# Editing an antibody against a plasmid stabilization system protein

The target was a plasmid stabilization system protein from Actinomycetes, or possibly one domain of it. Its site comprised an N-terminal strand and adjoining helices, with both nonpolar and charged side chains exposed. All structures and binding effects reported here were computed rather than measured.

Target sequence: MSWTVWTEEIPAQTVLDMPVDLRRKTANFLRALAIEAGGAINLGRKPPGDAMDDFEVRYSLEVPGEPVIIEYMIMREAKEIRVSVLVWFH

Starting antibody Fv: VH: EVQLVESGGGLVQPGGSLRLSCAASGFTLSSYEMHWVRQAPGKGLEWVARIVPSNGSTNYADSVKGRFTISADTSKNTAYLQMNSLRAEDTAVYYCARDDIRRLQYDFDYWGQGTLVTVSS VL: DIQMTQSPSSLSASVGDRVTITCRASQDNMLGLAWYQQKPGKAPKLLIYSADNLESGVPSRFSGSGSGTDFTLTISSLQPEDFATYYCQQGRDYPITFGQGTKVEIK

Backbone model:
Amino acid sequence: MSWTVWTEEIPAQTVLDMPVDLRRKTANFLRALAIEAGGAINLGRKPPGDAMDDFEVRYSLEVPGEPVIIEYMIMREAKEIRVSVLVWFH
Amino acid sequence: EVQLVESGGGLVQPGGSLRLSCAASGFTLSSYEMHWVRQAPGKGLEWVARIVPSNGSTNYADSVKGRFTISADTSKNTAYLQMNSLRAEDTAVYYCARDDIRRLQYDFDYWGQGTLVTVSS
Amino acid sequence: DIQMTQSPSSLSASVGDRVTITCRASQDNMLGLAWYQQKPGKAPKLLIYSADNLESGVPSRFSGSGSGTDFTLTISSLQPEDFATYYCQQGRDYPITFGQGTKVEIK
């Protein structure tokens, strides 16, 4: 099965507060990120973004061209990324 | 247990108005998107409207823009669809459905059982 | 708007048959596709999300596949409770749109 996204409560609320166009772009980016991260893990490669710890489970990156920074965790058994932090600068 | 219960359907003449309610239980509306989807007798599904109850953001299908208004009252955990200037082609079963934003999908994991609106002379 | 075209519009099958339903999007839909089952007089029920992810509580005989514009729902061994109408739905862009439905009938 393709990897999916799960957003923790506070990041989920931040996404709900976004204008529709930004919410759509953020959701599309995160869905694409889950696919790319899953592919990287399956090939033994580094997932997208900057590793935030020595265990290489948590990563951060900017949504390209948007005022949004995310932190996500690799959930290998669930085949998902979990968005633990989402900051929208507005 | 998550439940959605629609009410307010009935028989109305063209040009009339109805207000549908969608009472939610087992979850808090403010954490989700709420949608209305309709199905004319013997036909397929047609998305009608969306609301984000936490901030009041809305979207509408072109077929209902300017005539229908989706709203929510988070204190009553209820979404509404105000339907004005009704036409025969608005005759359908109206479902409310929820979209769990945490999944970041535009899909509907829970639906109500629907309420029938009949627009006829 | 993204239009969703299902094929076939209806089919007849026997219990135990392998059933395949296709859905074509007018634009690249990536993985933003859901499948629903609807029985007469009932609300639709979500079966598959993100093209190939099985919703909790849905029997494993249901599976989804595809990406981009071409998507497939498969029932590996049709059961009596599977006679219903099936809809695909794009979840990428507003307005949200559904396929016209595929009715699966007993042969």
């Amino acid at each position: 099965m393709s990897w999916t996204v799960w957003t923790e409560e506070i990041p989920a609320q931040t996404v709900l507060d976004m204008p529709v166009d930004l919410r759509r772009k953020t959701a599309n980016f995160l869905r694409a990120l889950a696919i790319e991260a899953g592919g990287a893990i399956n090939l033994g490669r580094k997932p997208p973004g900057d590793a935030m710890d020595d265990f290489e489970v948590r990563y951060s990156l900017e949504v390209p061209g948007e005022p949004v920074i995310i932190e996500y965790m690799i959930m290998r058994e669930a085949k998902e990324i979990r968005v633990s932090v989402l900051v929208w600068f507005h | 247990e998550v439940q959605l219960v629609e009410s307010g359907g009935g028989l109305v003449q063209p040009g009339g108005s109805l207000r549908l309610s969608c009472a939610a239980s087992g979850f808090t509306l403010s954490s989700y998107e709420m949608h209305w989807v309709r199905q004319a007798p013997g036909k397929g599904l047609e998305w009608v409207a969306r609301i984000v109850p936490s901030n009041g953001s809305t979207n509408y299908a072109d077929s209902v823009k300017g005539r229908f208004t989706i709203s929510a009252d988070t204190s009553k955990n209820t979404a509404y669809l105000q339907m004005n200037s009704l036409r025969a082609e608005d005759t359908a079963v109206y479902y409310c459905a929820r979209d769990d934003i945490r999944r970041l999908q535009y899909d509907f994991d829970y639906w109500g059982q629907g309420t029938l609106v009949t627009v006829s002379s | 708007d993204i239009q969703m075209t299902q094929s076939p519009s209806s089919l007849s099958a026997s219990v135990g048959d392998r059933v395949t339903i296709t859905c074509r999007a007018s634009q690249d839909n990536m993985l933003g596709l859901a499948w629903y089952q609807q029985k007469p007089g009932k609300a639709p029920k979500l079966l598959i999300y993100s093209a190939d992810n099985l919703e909790s509580g849905v029997p494993s005989r249901f599976s989804g596949s595809g990406s981009g514009t071409d998507f497939t729902l498969t029932i590996s061994s049709l059961q009596p409770e599977d006679f219903a109408t099936y809809y695909c739905q794009q979840g990428r862009d507003y307005p949200i749109t559904f396929g016209q439905g595929t009715k699966v009938e007993i042969k």

Numbering is sequential along each chain. Antibody residues are labelled heavy or light; all others belong to the target.

## Design 1

The starting design, the first running best, received heavy E33L, heavy Y106I and light Y49R. Heavy Glu33 had packed against Leu16 and formed a salt bridge with Arg23, heavy Tyr106 had hydrogen-bonded to Arg23, and light Tyr49 had grazed Thr4. The edits were expected to weaken binding greatly. Only heavy Leu33 kept a steady contact, with Leu16, and light Tyr94 left Val20. Removing polar partners of Arg23 together may have been costly.

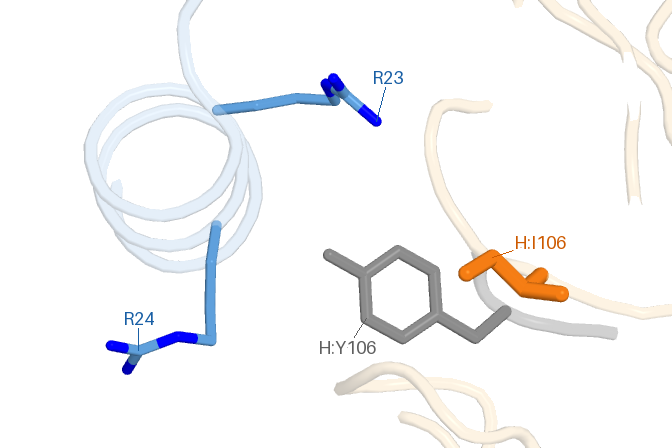
Heavy Y106I is shown near Arg23 and Arg24, with the old side chain gray, the new one orange and target residues blue. Each close-up shows one of several predicted models, with close polar atoms joined by dashes; the text goes by what most predictions agree on, which may be fewer bonds.

## Design 2

Heavy S57G, heavy I101L and light Y94F came next. Heavy Ser57 had lacked steady contacts, heavy Ile101 had rested on Leu16, and light Tyr94 on Val20. According to the prediction, the antibody held the target far less well. No reliable pose emerged, leaving the cause unresolved.

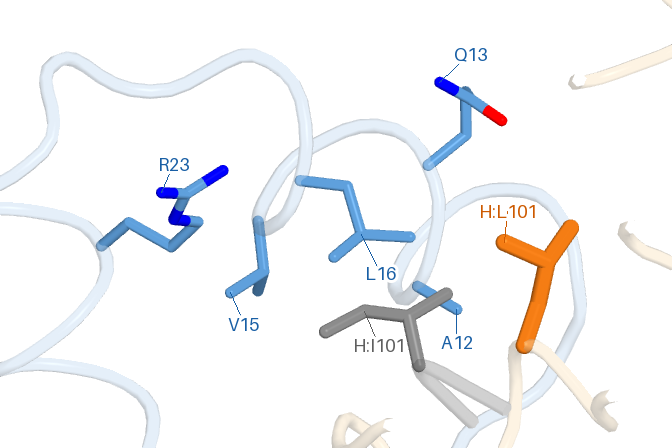
Heavy I101L is shown with Ala12, Gln13, Val15, Leu16 and Arg23.

## Design 3

Heavy N59K altered a residue that brushed Val20, and heavy R103M one that lay against Trp6. Once these were introduced, predicted binding weakened. Both contacts persisted, and heavy Leu104 gained Ala27, so the contacts did not explain the decline.

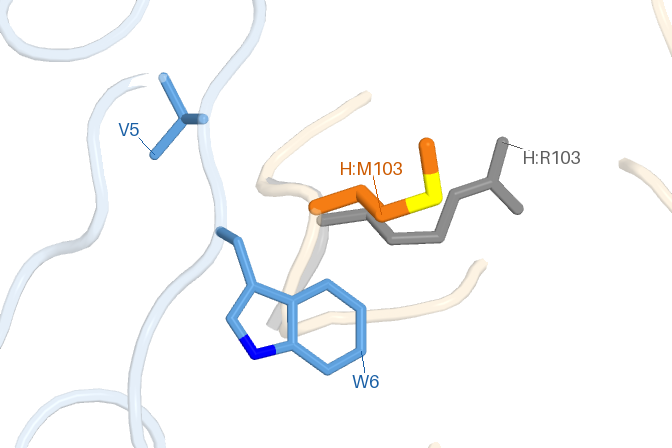
Heavy R103M is shown beside Val5 and Trp6.

## Design 4

This design combined heavy D100S, heavy R102K and light L31S. Heavy Asp100 had skimmed Trp6, heavy Arg102 had packed on Trp6 and Thr7 while hydrogen-bonding to Thr7 through its backbone, and light Leu31 had met Ile35. Relative to the running best, it was a poorer binder in the model. Heavy Lys102 retained the hydrogen bonding but not the Thr7 packing, heavy Ser100 disengaged, and light Ser31 only grazed Arg31 and Ile35. Lost packing perhaps outweighed gains elsewhere, including a salt bridge from heavy Asp99 to Arg23.

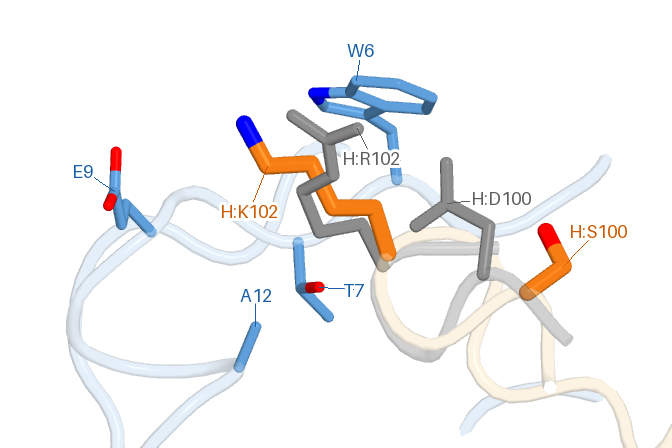
Heavy R102K and D100S are shown with Trp6, Thr7, Glu9 and Ala12.

## Design 5

The edits were heavy E33Y, heavy S57Y and light N53I. Heavy Glu33 had engaged Leu16 and Arg23, heavy Ser57 nothing steadily, and light Asn53 Met1 and the Ser2 backbone. In predicted binding, this was a large step backward. The complex could not be modelled confidently; crowding by the tyrosines was one possible cause.

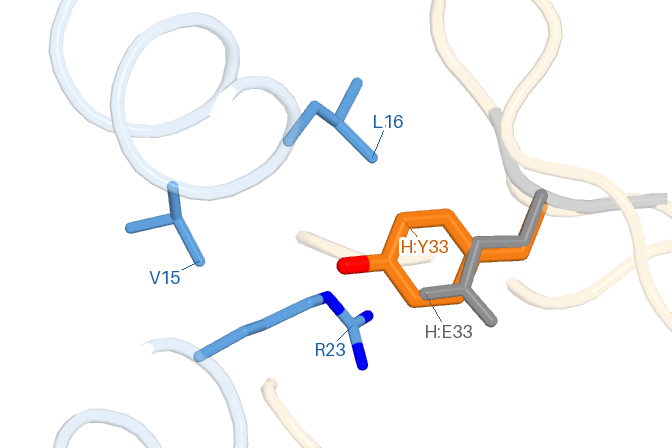
Heavy E33Y, laid onto the earlier design's pose, is shown with Val15, Leu16 and Arg23.

## Design 6

Heavy N59I and light R92Y replaced residues making only glancing contact, the former with Val20 and the latter with Arg24, Asn28 and Arg31. The pair was expected to strengthen binding and became part of the running best. Heavy Ile59 packed against Val20 and light Tyr92 against Asn28. Closer packing, and removal of a positive charge near target arginines, may both have helped.

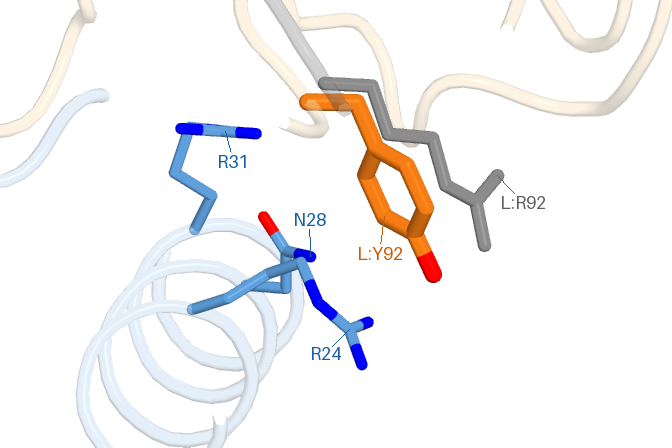
Light R92Y is shown with Arg24, Asn28 and Arg31.

## Design 7

Heavy N55E, heavy L104K and light G91F followed. Heavy Asn55 had hydrogen-bonded to Asp17 and the Leu16 backbone. Heavy Leu104 had packed against Val5, Thr7 and Leu30, its backbone bonding to Arg31, which light Gly91 brushed. The prediction was a much poorer hold on the target. The pose changed: heavy Glu55 lacked steady contacts, heavy Lys104 grazed Glu36, and light Phe91 met Leu43. Placing lysine in a largely nonpolar patch, or glutamate beside Asp17, plausibly disfavored the original arrangement.

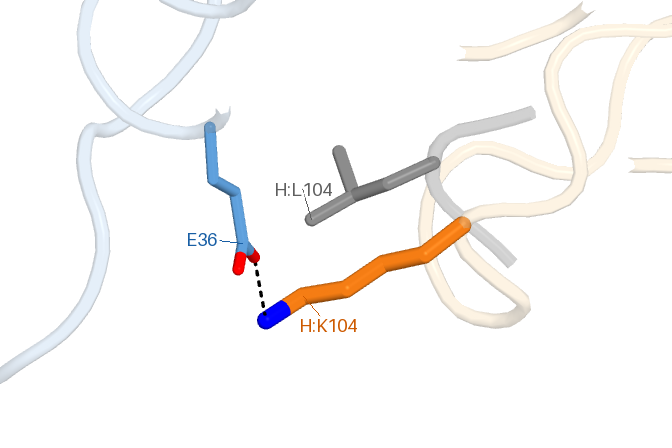
Heavy L104K is shown near Glu36, with the old binder laid onto the new pose.

## Design 8

Heavy S57D changed a residue without steady contacts, while heavy L104V shortened the side chain against Val5, Thr7 and Leu30. With these edits, the modelled antibody became a weaker binder. Heavy Val104 kept Val5 and the Arg31 bond but traded Thr7 and Leu30 for Ala27; heavy Asp57 remained unengaged. Light Asp52 and Asn53 also lost contacts with Ser2, so the cost could not be assigned to valine.

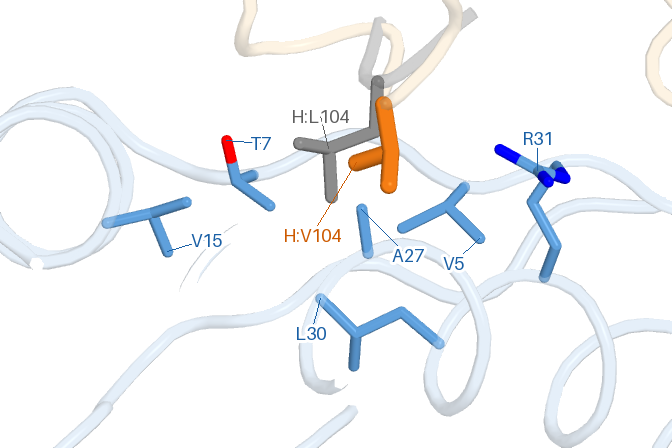
Heavy L104V is shown with Val5, Thr7, Val15, Ala27, Leu30 and Arg31.

## Design 9

This design carried heavy R102P, light N53D and light G91S. Heavy Arg102 had engaged Trp6 and Thr7, light Asn53 Met1 and Ser2, and light Gly91, faintly, Arg31. Against the running best, it was predicted to bind far more poorly. Heavy Pro102 preserved backbone bonding but lost Thr7 packing, light Asp53 only skimmed the N-terminus, and light Ser91 still grazed Arg31. Light Asp52 and Leu31 also shed contacts, suggesting a loosened light chain.

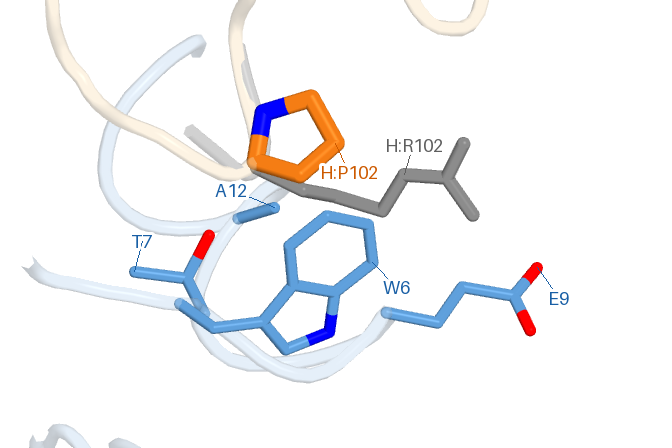
Heavy R102P is shown with Trp6, Thr7, Glu9 and Ala12.

## Design 10

Heavy L104V returned, with heavy E33N and light G32S. Heavy Leu104 had occupied the Val5–Leu30 patch, heavy Glu33 had engaged Leu16 and Arg23, and light Gly32 had brushed Arg31. In computed binding, this was an improvement, and it became the running best. Heavy Val104 packed against Val5, Ala27, Leu30 and Arg31, and light Ser32 hydrogen-bonded to Arg31. Heavy Asn33 gave up the salt bridge and heavy Ile59 left Val20, but the heavy chain gained contacts with Glu9 and Gln13. Given design 8, valine's value probably depended on the accompanying edits.

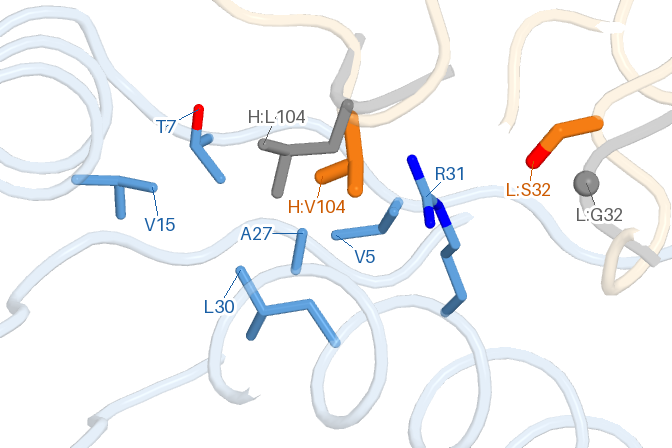
Heavy L104V and light G32S are shown with Val5, Thr7, Val15, Ala27, Leu30 and Arg31.

## Design 11

Light S50T and light Y92D were tried together. Light Ser50 had bonded through its backbone to Ser2, and light Tyr92 had packed against and hydrogen-bonded to Asn28 and Arg31. A severe weakening of binding was expected. Light Thr50 disengaged, light Asp92 merely grazed Asn28, and heavy-chain contacts with Gln13 were lost. A short carboxylate apparently could not replace the ring's broad surface, even near arginines.

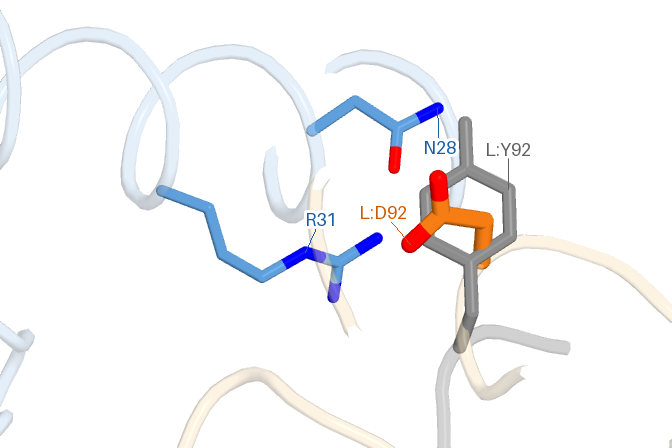
Light Y92D is shown beside Asn28 and Arg31.

## Design 12

The edits were heavy S30T, V52A and D107E. Heavy Ser30 had bonded through its backbone to Gln13, heavy Val52 had rested on Leu16, and heavy Asp107 had no steady partner. According to the prediction, they improved the hold on the target, and all were carried forward. The edited positions' contacts were unchanged, and heavy Val104 lost Ala27, leaving the gain unexplained.

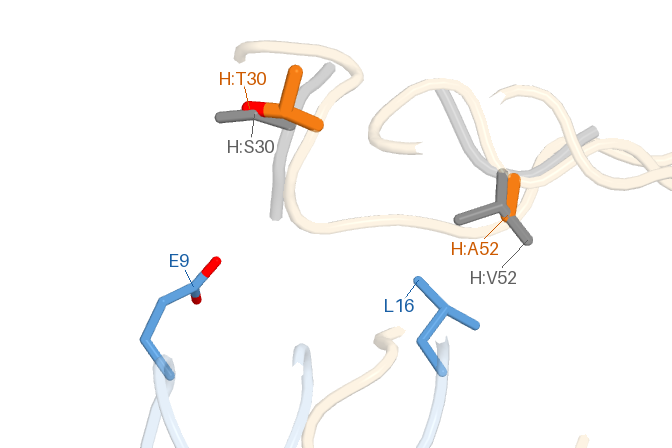
Heavy S30T and V52A are shown with Glu9 and Leu16.

## Design 13

Light M30G, N53T and Y92R were combined. Light Met30 had covered Asn28, Arg31 and Ala32, light Asn53 had met Met1, and light Tyr92 had held Asn28 and Arg31. Once these were introduced, modelled binding became much weaker. Light Gly30 lost steady contact, light Thr53 skimmed Thr4, light Arg92 only brushed its partners, and light Asp93 lost its salt bridge with Arg24. Reduced packing and charge repulsion along this helix were likely causes.

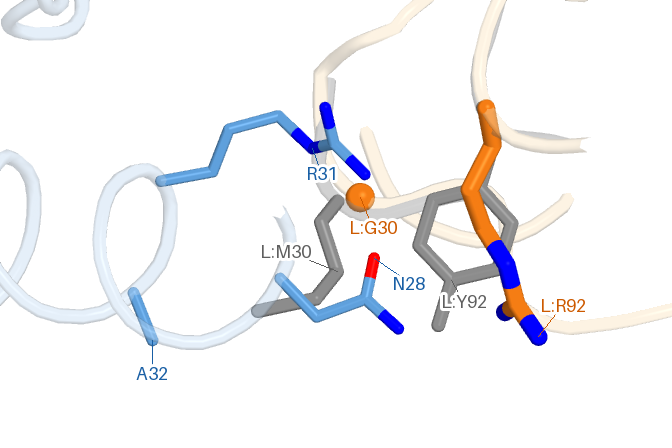
Light Y92R and M30G are shown with Asn28, Arg31 and Ala32.

## Design 14

Heavy N55S, heavy I101V and light Y92E each shrank a side chain. Heavy Asn55 had bonded to Leu16 and Asp17, heavy Ile101 had packed against Ala12, Gln13 and Leu16, and light Tyr92 against Asn28 and Arg31. The result was a far poorer predicted binder than the running best. Without a dependable pose, no single edit could be blamed.

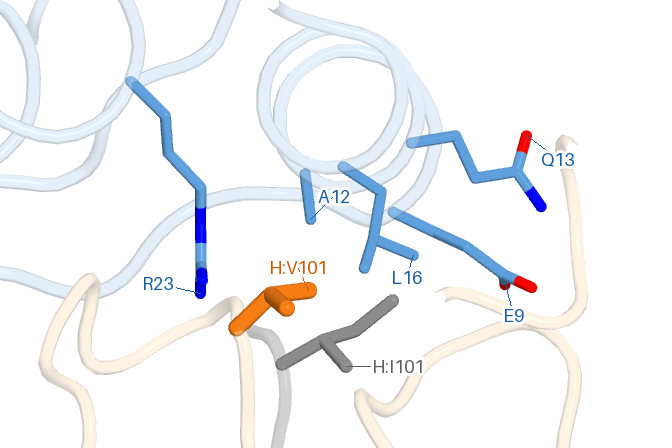
Heavy I101V is shown with Glu9, Ala12, Gln13, Leu16 and Arg23.

## Design 15

Heavy R103K, heavy Q105I and light M30L came next. Heavy Arg103 had packed on Trp6, bonded to the Val5 backbone and formed a salt bridge with Glu80. Heavy Gln105 had grazed Arg31, and light Met30 had covered Asn28, Arg31 and Ala32. Predicted binding showed neither a clear gain nor a loss, and the running best stood. Heavy Lys103 only brushed Val5, heavy Ile105 still grazed Arg31, and light Leu30 exchanged Ala32 for Ile35. Leucine seemed an adequate substitute, and the Glu80 bridge dispensable here.

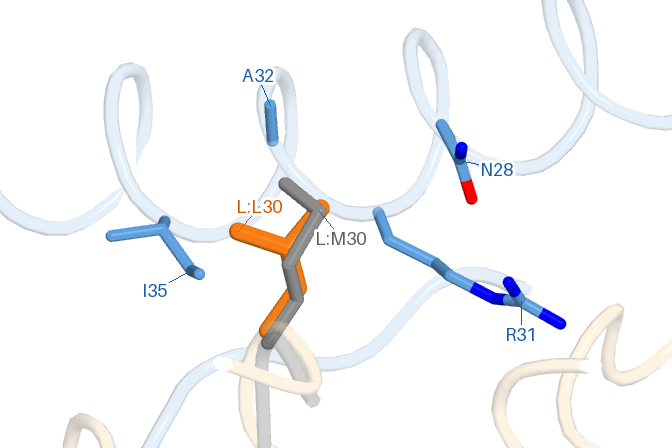
Light M30L is shown with Asn28, Arg31, Ala32 and Ile35.

## Design 16

Heavy A52P altered a contact with Leu16, and heavy R103G removed the side chain engaging Val5, Trp6 and Glu80. These edits were expected to weaken binding sharply. Heavy Pro52 left Leu16, which heavy Pro53 took up, heavy Asn55 lost its bond to the Leu16 backbone, and heavy Gly103 only skimmed Trp6. Proline may have reshaped one loop while glycine loosened the other.

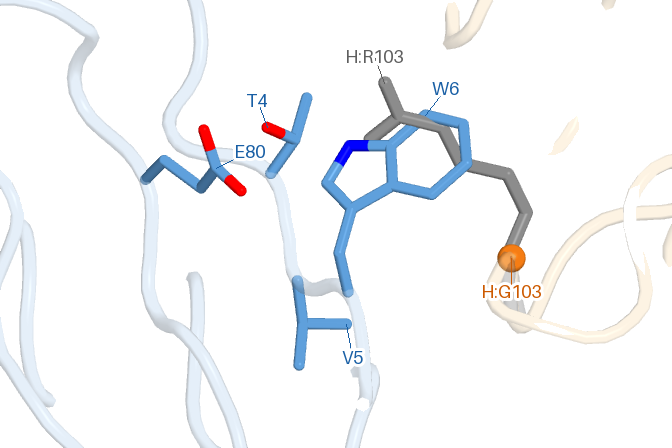
Heavy R103G is shown with Thr4, Val5, Trp6 and Glu80.

## What the predictions favored

Design 12 was best overall, with a confidently modelled interface and far better predicted binding than the start. It carried heavy S30T, E33N, V52A, N59I, L104V and D107E, and light G32S and R92Y.

Final sequence: VH: EVQLVESGGGLVQPGGSLRLSCAASGFTLTSYNMHWVRQAPGKGLEWVARIAPSNGSTIYADSVKGRFTISADTSKNTAYLQMNSLRAEDTAVYYCARDDIRRVQYEFDYWGQGTLVTVSS VL: DIQMTQSPSSLSASVGDRVTITCRASQDNMLSLAWYQQKPGKAPKLLIYSADNLESGVPSRFSGSGSGTDFTLTISSLQPEDFATYYCQQGYDYPITFGQGTKVEIK

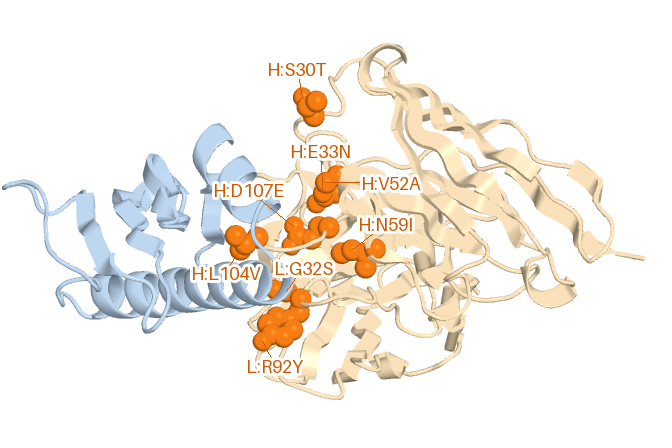
The final complex is shown with the target pale blue, the binder pale orange and side chains differing from the start as orange spheres.

Because edits came in groups, individual preferences remained inferences. Along the target's strand, the predictions favored heavy Arg102 against Trp6 and Thr7, a long basic residue at heavy 103, and a branched nonpolar one at heavy 104 against Val5 and Leu30. Around Leu16, they favored heavy Ile101, a small nonpolar residue at heavy 52, and hydrogen bonding from heavy Asn55. Asparagine served at heavy 33 without bridging to Arg23.

Around Asn28 and Arg31, they favored tyrosine at light 92, serine at light 32 and methionine or leucine at light 30. Light Leu31 covered Ile35, light Asp93 paired with Arg24, and light Asp52 and Asn53 held the N-terminus. The changes to avoid, on these predictions, were charge at light 92 or heavy 104, glycine at light 30 or heavy 103, proline at heavy 52 or 102, and replacement of heavy Ile101, heavy Asn55 or light Asn53.